Target, an XRE family transcriptional regulator from Arcobacteraceae (possibly a single domain of it): MKIIIRDLIDRLKDSLDIKNDSDVAKMLNMAQNTLSGLIKRNSLQFETFEIVHQIILENQLSTNWILFGIKEDNLSNKSIINYEKELTDNIKKLTPKRQEYYYYKIKADLIEDELAK

Starting antibody Fv, VH and VL: VH: EVQLQESGPSLVKPSQTLSLTCSVTGDSIRSRYWSWIRKFPGNKLEYMGYIEPDGGTDYHPSLKSRISITRDTSKNQYYLQLNSVTTEDTATYYCAREPLNYWGQGTSVTVSS VL: DIVLTQSPATLSVTPGDSVSLSCRASQSIGPFFHWYQQKSHESPRLLIKYTAVRSSGIPSRFSGSGSGTDFTLSINSVETEDFGMYFCQQSLGDPKTFGGGTKLEIK

Predicted starting complex, target first:
């Protein structure tokens, strides 16, 4: 299953009643030419995914719909995801460079949470 | 069209429990996040917490020991319960649908002897 | 808690003036920043979501900008119906928090 950034952006625009890519770029905290580049390269950086995911949650949108174009209109959307197992299995499929990225990202988040106490 | 309306007592005595109802029309409370916000004298707003589609809740840490947000999906209503109130809980209380694009009209609550 | 500091506390203007309202966050909040208007005897109304995206039905004279910790609401050519309170809000941190408000009043 592959994420097509053009389609992701179009589904996000439709779901939030946003007409222009320029407004999406503002919402994702980037210049419009940066967004156009991501669409053209079909590339989604982790920081951008974090923003998209939080927007999805805050607006009560379907993650599968926005990311993959999969409609969730049956009981299978209510299945309990074992995130720990899914993350472990999926991380094993990544390149070592990608694995190192997420390792330090999680470590940084844990330190940040501790300092906010 | 989505509409929210708060109801409940306008006067509550210290140490009692404040109970408010939000009645929702034009949308199902089962499918959305629903929140309570309050505005103190002096125009200071505080986000109190919300209830999720699956019934889970999340509360402002300073209120967590005495707040409860619940719902009755058959009545399309959700509720705020705030225990052990003090005069510092005097405020206008709003219900709202996340991401805070629909608000009720607000209900003024005074906590006084 | 992420603290939002709004300035100025009060802004007195004449209809037709253009104004800017400032909100500063105590830490970076990315685009998870929103503006609300509250007129006398009304509920808050969402003006701008995600720093710069106007909510449905909001006139184009309202615009938002900013990033990181510094955010601005601009009103181009203030109209008489624009007077009231303006609140910023962040949705990144837990708990969600509001600024202390800016009162826009007629000079």

The site was a mostly helical surface where the target's hydrophobic Ile18, Met27, Ile51 and Ile55 lay among polar residues such as Asn29, Gln54, Glu58 and Asn59. VL covered most of it, while VH met the target at Gln60, in a loop. Antibody residues are labelled VH or VL and numbered sequentially along each chain, and unlabelled residues belong to the target. All structures and effects on binding were computed, and none was measured.

## Trial 1: VH 29 and 33, VL 30

VH I29V and Y33D, together with VL G30K, lowered predicted affinity relative to the starting design. Of the original residues, only VH Tyr33 in CDR-H1 had a steady contact, lying against Gln60 and hydrogen bonding to it through its own backbone. The variant could not be placed reliably on the target, so the cause remained unclear. The starting design was kept.

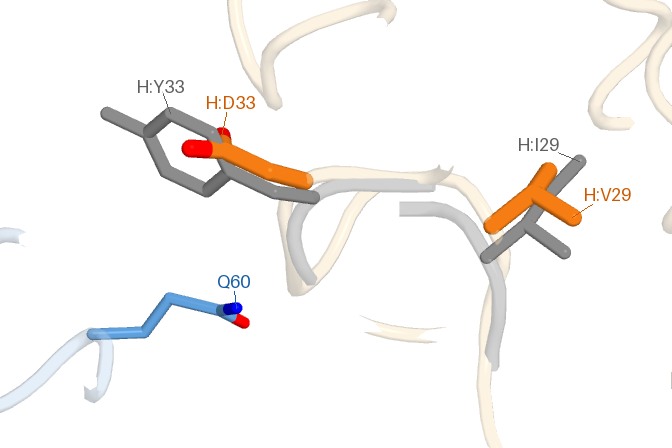
VH Y33D and I29V overlaid on the earlier pose near Gln60, with old side chains in gray, new ones in orange and target residues in blue. The close-ups each come from a single predicted structure, whose polar contacts are dashed; the text counts only contacts that most of the models share.

## Trial 2: VH 32 and 33, VL 50

With VH R32S and Y33R and VL Y50T, computed binding went down, and the starting design stayed. Both VH residues had rested on Gln60. VL Tyr50 in CDR-L2 had done two jobs, packing against Met27 and Ile55 while hydrogen bonding to Glu58 and Asn59. Threonine also has a hydroxyl but is probably too short to span these residues, although no dependable pose emerged to show this.

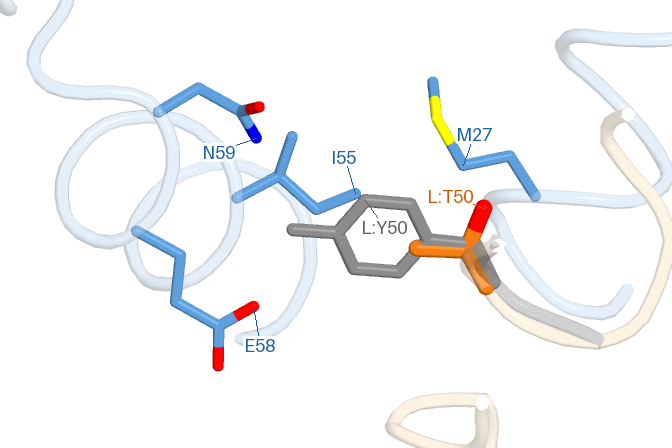
VL Y50T overlaid on the earlier pose, with Met27, Ile55, Glu58 and Asn59.

## Trial 3: VH 32 and 33, VL 50 again

VH R32Y and Y33T with VL Y50Q scored below the starting design and were discarded. The variant's position on the target was uncertain. Glutamine can form hydrogen bonds, but it lacks the flat ring that VL Tyr50 laid against Met27 and Ile55. The replacements beside Gln60 could equally have contributed.

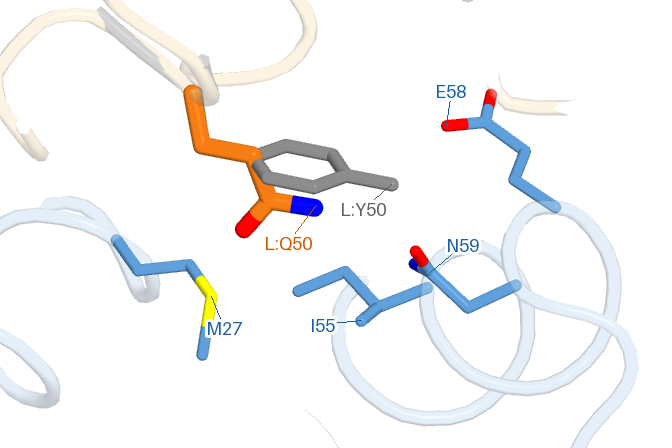
VL Y50Q superimposed on the earlier pose beside Met27, Ile55, Glu58 and Asn59.

## Trial 4: VH 98, VL 30 and 31

VH E98I, VL G30K and VL P31S raised predicted affinity, and this variant became the best design so far. In CDR-L1, VL Gly30 had made no steady contact, whereas lysine reached Asn29 and Ile51, plausibly using the hydrocarbon part of its side chain. VL Pro31 had touched Met27, Asn29 and Ile51. Serine gave up Ile51 but added a hydrogen bond to the Met27 backbone, which proline could not donate.

In CDR-H3, VH Ile98 kept the backbone hydrogen bond to Gln60, so that bond did not need glutamate. Elsewhere, VL Phe32 gained contact with Ile55 and VH Tyr33 lost its bond to Gln60. The fuller CDR-L1 contact may explain the gain, though no replacement was tested alone.

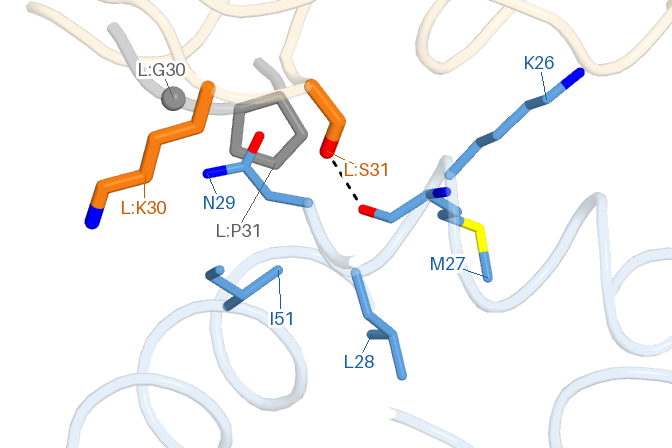
VL P31S and G30K with Met27, Asn29 and Ile51.

## Trial 5: VH 33, VL 33 and 53

Predicted binding improved with VH Y33D, VL F33L and VL V53I, and all three were carried forward. VL Val53 in CDR-L2 had touched only Ile18. Isoleucine, one carbon larger, also reached Asp23 and Met27, a sensible fit for a partly hydrophobic patch. VH Asp33 stayed against Gln60 and restored the backbone hydrogen bond, while VL residue 33 had no steady contact before or after.

VH Y33D and VL G30K were now both present, so the setback in trial 1 probably reflected VH I29V or the different surrounding sequence.

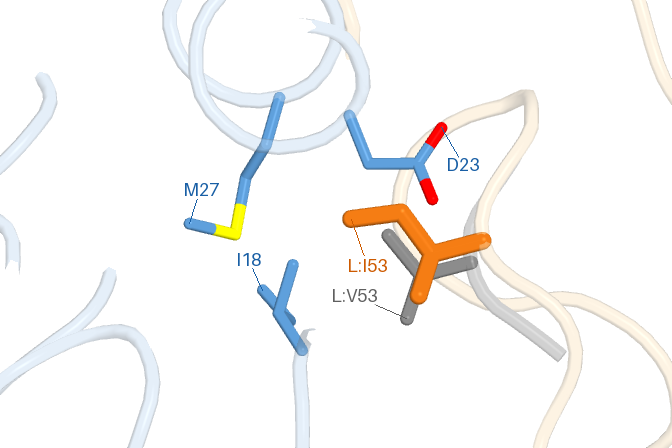
VL V53I beside Ile18, Asp23 and Met27.

## Trial 6: VL 32, 53 and 92

VL F32Y, I53R and L92Y scored far below the best design so far and were dropped. No convincing complex was obtained. VL Phe32 had packed against Ile51, Gln54, Ile55 and Glu58, where an added hydroxyl might be hard to accommodate. Arginine brought a charge to the position that had rested on Ile18 and Met27, and the nearby Asp23 evidently did not rescue the combination. VL Leu92 in CDR-L3 had bonded to Gln54 through its backbone.

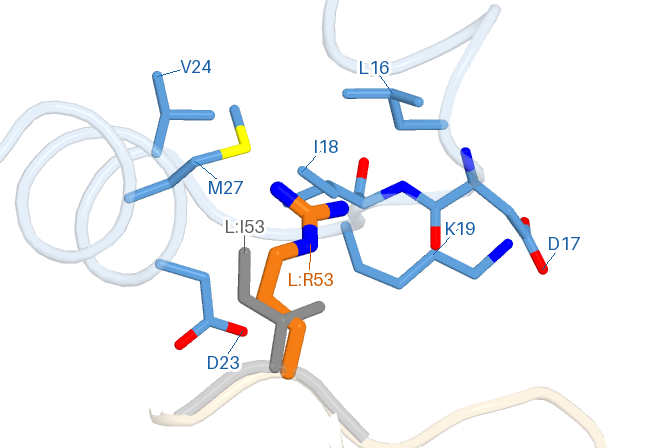
VL I53R overlaid on the earlier pose among target residues including Ile18, Asp23 and Met27.

## Trial 7: VL 32, 56 and 91

Computed binding fell sharply with VL F32Y, S56T and S91T, so none was retained. VL Ser56 had only grazed Asp17, but VL Ser91 had hydrogen bonded to Glu58 and, through its backbone, to Gln54. Threonine's extra methyl group might crowd that arrangement. The binding pose was unresolved, and because VL F32Y was shared with trial 6, it was also a suspect. Even conservative replacements can be costly at close contacts.

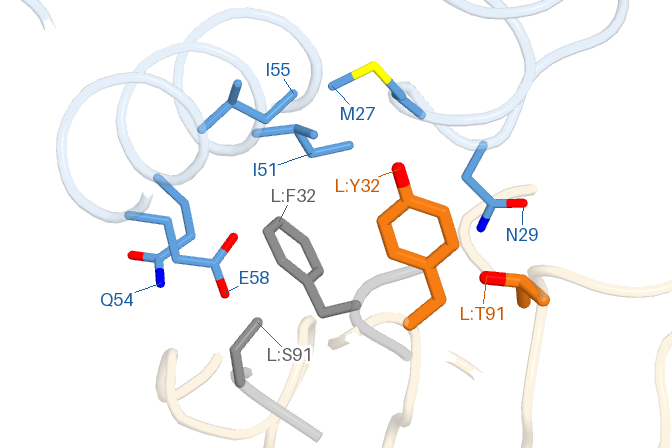
VL F32Y and S91T with Ile51, Gln54, Ile55 and Glu58.

## Trial 8: VL 32, 50 and 52

VL F32N, Y50F and A52S were expected to reduce affinity greatly and were set aside. Asparagine removed the ring that had covered Ile51 and Ile55. Phenylalanine at VL 50 kept a ring but lacked the hydroxyl suited to bonding with Glu58 and Asn59. VL Ala52 had only brushed Lys26, making the aromatic replacements the likelier causes, although the variant had no reliable pose to inspect.

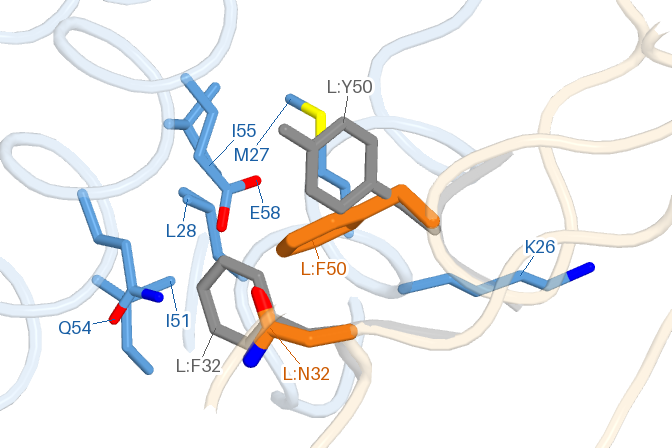
VL Y50F and F32N laid onto the earlier pose near Met27, Ile51, Ile55 and Glu58.

## Trial 9: VH 58, VL 51 and 94

Computed binding went up with VH D58Y, VL T51A and VL D94P, giving a new best design so far. None of these positions touched the target steadily, before or after. Elsewhere, VH Asp33 gained a hydrogen bond to Gln60 and VH Pro99 came to rest against Asn59. The replacements may have acted indirectly through loop shape or the removal of negative charge, but the contacts did not reveal how.

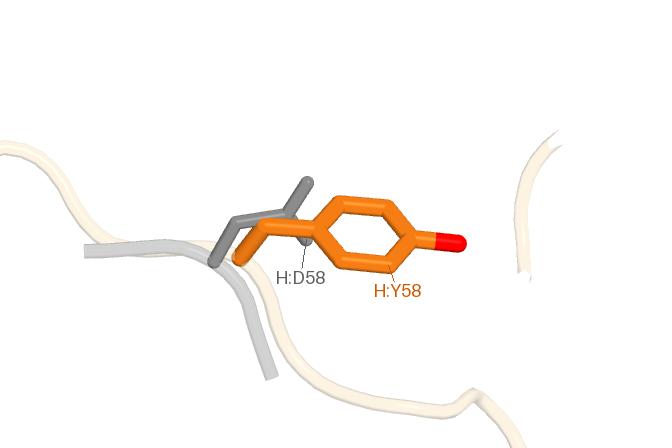
VH D58Y, with no target residue close enough to be drawn.

## Trial 10: VL 30, 32 and 92

Predicted affinity was much lower with VL K30Y, F32V and L92Y, and the trial 9 design remained in place. The flexible VL Lys30 had lain along Asn29 and Ile51, and a rigid tyrosine might not follow the same path. Valine at VL 32 was hydrophobic but probably too small to cover the surface from Ile51 to Glu58. VL L92Y also added bulk near Gln54. With the docking uncertain, these effects could not be separated.

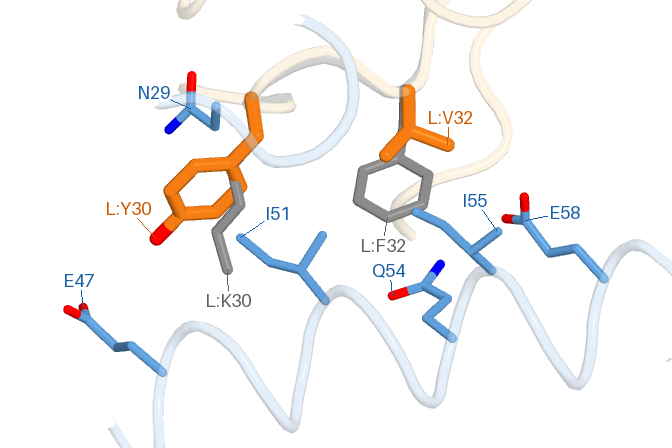
VL F32V and K30Y overlaid on the earlier pose near Asn29, Ile51, Gln54, Ile55 and Glu58.

## Trial 11: VH 52 and 56, VL 55 and 92

VH E52K and G56K with VL S55V and L92A scored above the best design so far and were adopted. Only VL 92 had a steady contact, and alanine kept the backbone hydrogen bond that leucine had made to Gln54. The leucine side chain therefore appeared dispensable. The lysines made CDR-H2 more positive but found no steady target partner, so the contacts left the gain unexplained.

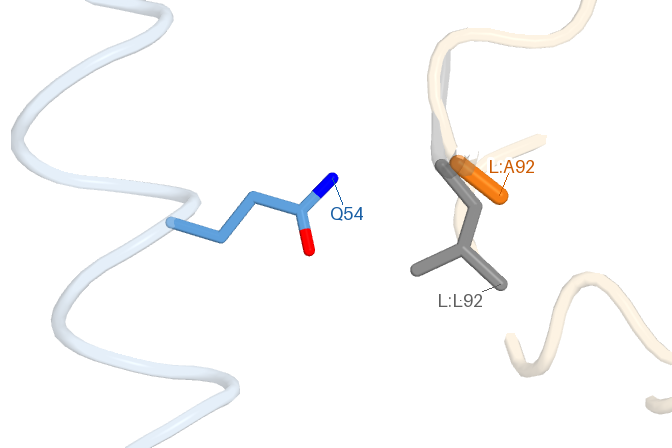
VL L92A next to Gln54.

## Trial 12: VL 50, 91 and 92

VL Y50L, S91R and A92R strongly reduced predicted binding and were not kept. Leucine could not reproduce the hydrogen bonds from VL Tyr50 to Glu58 and Asn59. Arginine might seem a good partner for Glu58, but it replaced a small serine already close enough to bond there. Crowding near Gln54 and Glu58 was plausible, though the variant settled into no clear binding mode.

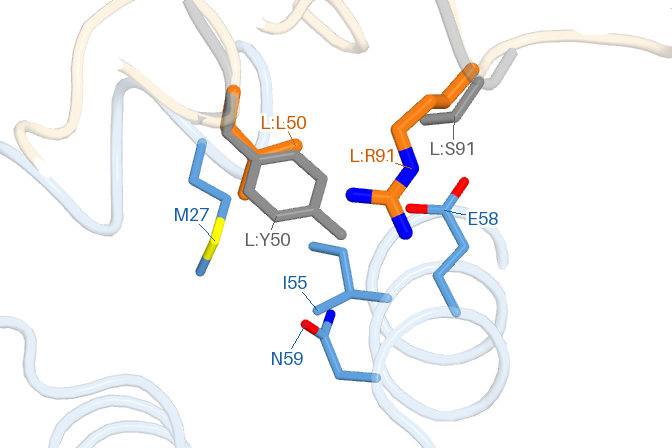
VL Y50L and S91R superimposed on the earlier pose with Met27, Ile55, Glu58 and Asn59.

## Trial 13: VL 49 and 92

With VL K49L and A92K, computed binding dropped steeply, and the trial 11 design stood. VL Lys49, a framework residue, had hydrogen bonded to the backbone of Leu16, whereas leucine made no steady contact. VL Lys92 preserved the backbone bond to Gln54. New contacts from VH Asp33 to Gln60 and from VL Ser67 to Asn29 did not compensate. The lost framework bond was the most visible explanation, although a cost from VL Lys92 could not be excluded.

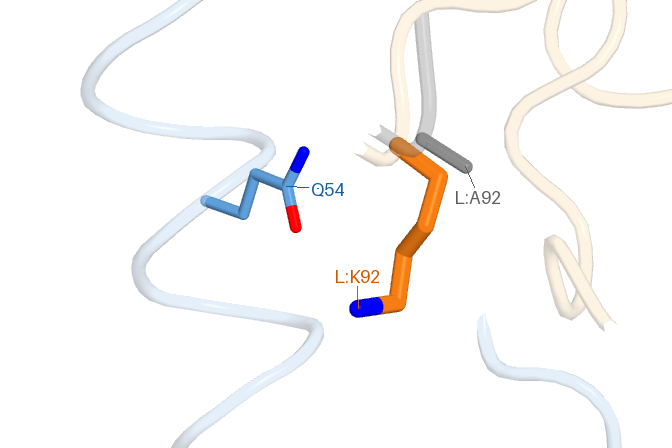
VL A92K next to Gln54.

## Trial 14: VH 32 and 53, VL 32

VH R32T, VH P53L and VL F32T made predicted affinity far lower and were abandoned. VH Arg32 had rested on Gln60 and bonded to the Asn59 backbone, a reach that threonine probably lacked. VH Pro53 had only skimmed Gln60. Threonine at VL 32 again removed the ring from Ile51 and Ile55. Either threonine could have contributed, and no trustworthy pose was available to distinguish them.

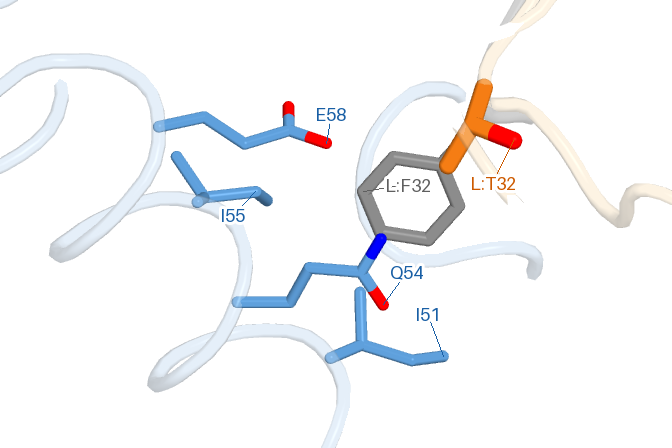
VL F32T laid onto the earlier pose beside Ile51, Gln54, Ile55 and Glu58.

## Trial 15: VH 31, VL 50, 52 and 92

VH S31D with VL Y50H, A52D and A92P scored far below the best design so far, which was retained. The variant's placement was again uncertain. Histidine is shorter than tyrosine and may not have bridged from Met27 to Glu58 and Asn59. VL Ala52 had packed against Lys26, where aspartate offered an opposite charge but also risked repulsion from Asp23. Proline may have distorted the CDR-L3 backbone that bonded to Gln54, while VH Ser31 had been only marginally involved at Gln60.

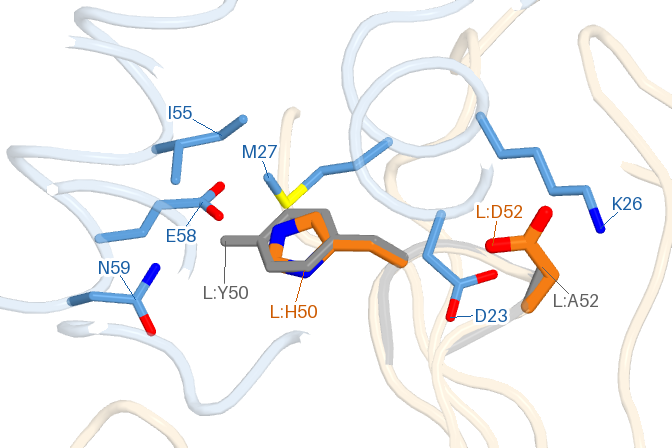
VL Y50H and A52D overlaid on the earlier pose near Asp23, Lys26, Met27, Glu58 and Asn59.

## Trial 16: VH 30, VL 96

VH R30S and VL K96S were expected to enhance affinity, and both were kept. Each exchanged a long, positive side chain for serine at a position with no steady target contact before or after. Elsewhere, VH Asp33 regained its packing and backbone hydrogen bond with Gln60, and VL Tyr50 added packing against Glu58. This suggested a subtle adjustment of the fit, whose origin the contacts did not show.

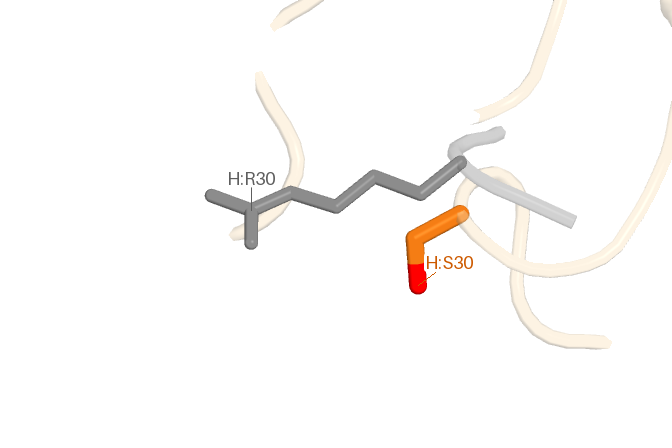
VH R30S, with no target residue near enough to be drawn.

## What the predictions favor

The trial 16 design was the best overall. It combined the replacements from trials 4, 5, 9, 11 and 16, had a confidently modelled interface, and was predicted to bind far better than the starting design.

Final design: VH: EVQLQESGPSLVKPSQTLSLTCSVTGDSISSRDWSWIRKFPGNKLEYMGYIKPDGKTYYHPSLKSRISITRDTSKNQYYLQLNSVTTEDTATYYCARIPLNYWGQGTSVTVSS VL: DIVLTQSPATLSVTPGDSVSLSCRASQSIKSFLHWYQQKSHESPRLLIKYAAIRVSGIPSRFSGSGSGTDFTLSINSVETEDFGMYFCQQSAGPPSTFGGGTKLEIK

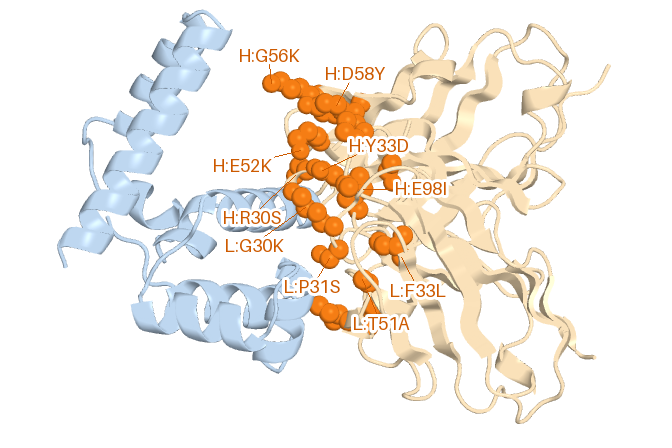
The final complex, with the target in pale blue, the antibody in pale orange and side chains that differ from the start as orange spheres.

The predictions favored an interface carried mainly by VL, with a phenylalanine ring at VL 32 over Ile51 and Ile55, and a tyrosine at VL 50 combining packing on Met27 and Ile55 with hydrogen bonds to Glu58 and Asn59. Around these, they favored isoleucine at VL 53 against Ile18 and Met27, a long lysine at VL 30 against Ile51, and lysine at VL 49 to reach the Leu16 backbone. Small hydrogen bonding serines suited VL 31, at the Met27 backbone, and VL 91, at Glu58. Alanine sufficed at VL 92, and VH Asp33 and Ile98 likewise bonded through their backbones, in their case to Gln60.

The predictions argued against replacing VL Phe32 or Tyr50, even with a close relative. They also disfavored combinations that enlarged VL Ser91, put arginine at VL 53, or removed VL Lys49 or VH Arg32. Because replacements always came in groups, these preferences are inferences, best supported at the two aromatic VL positions.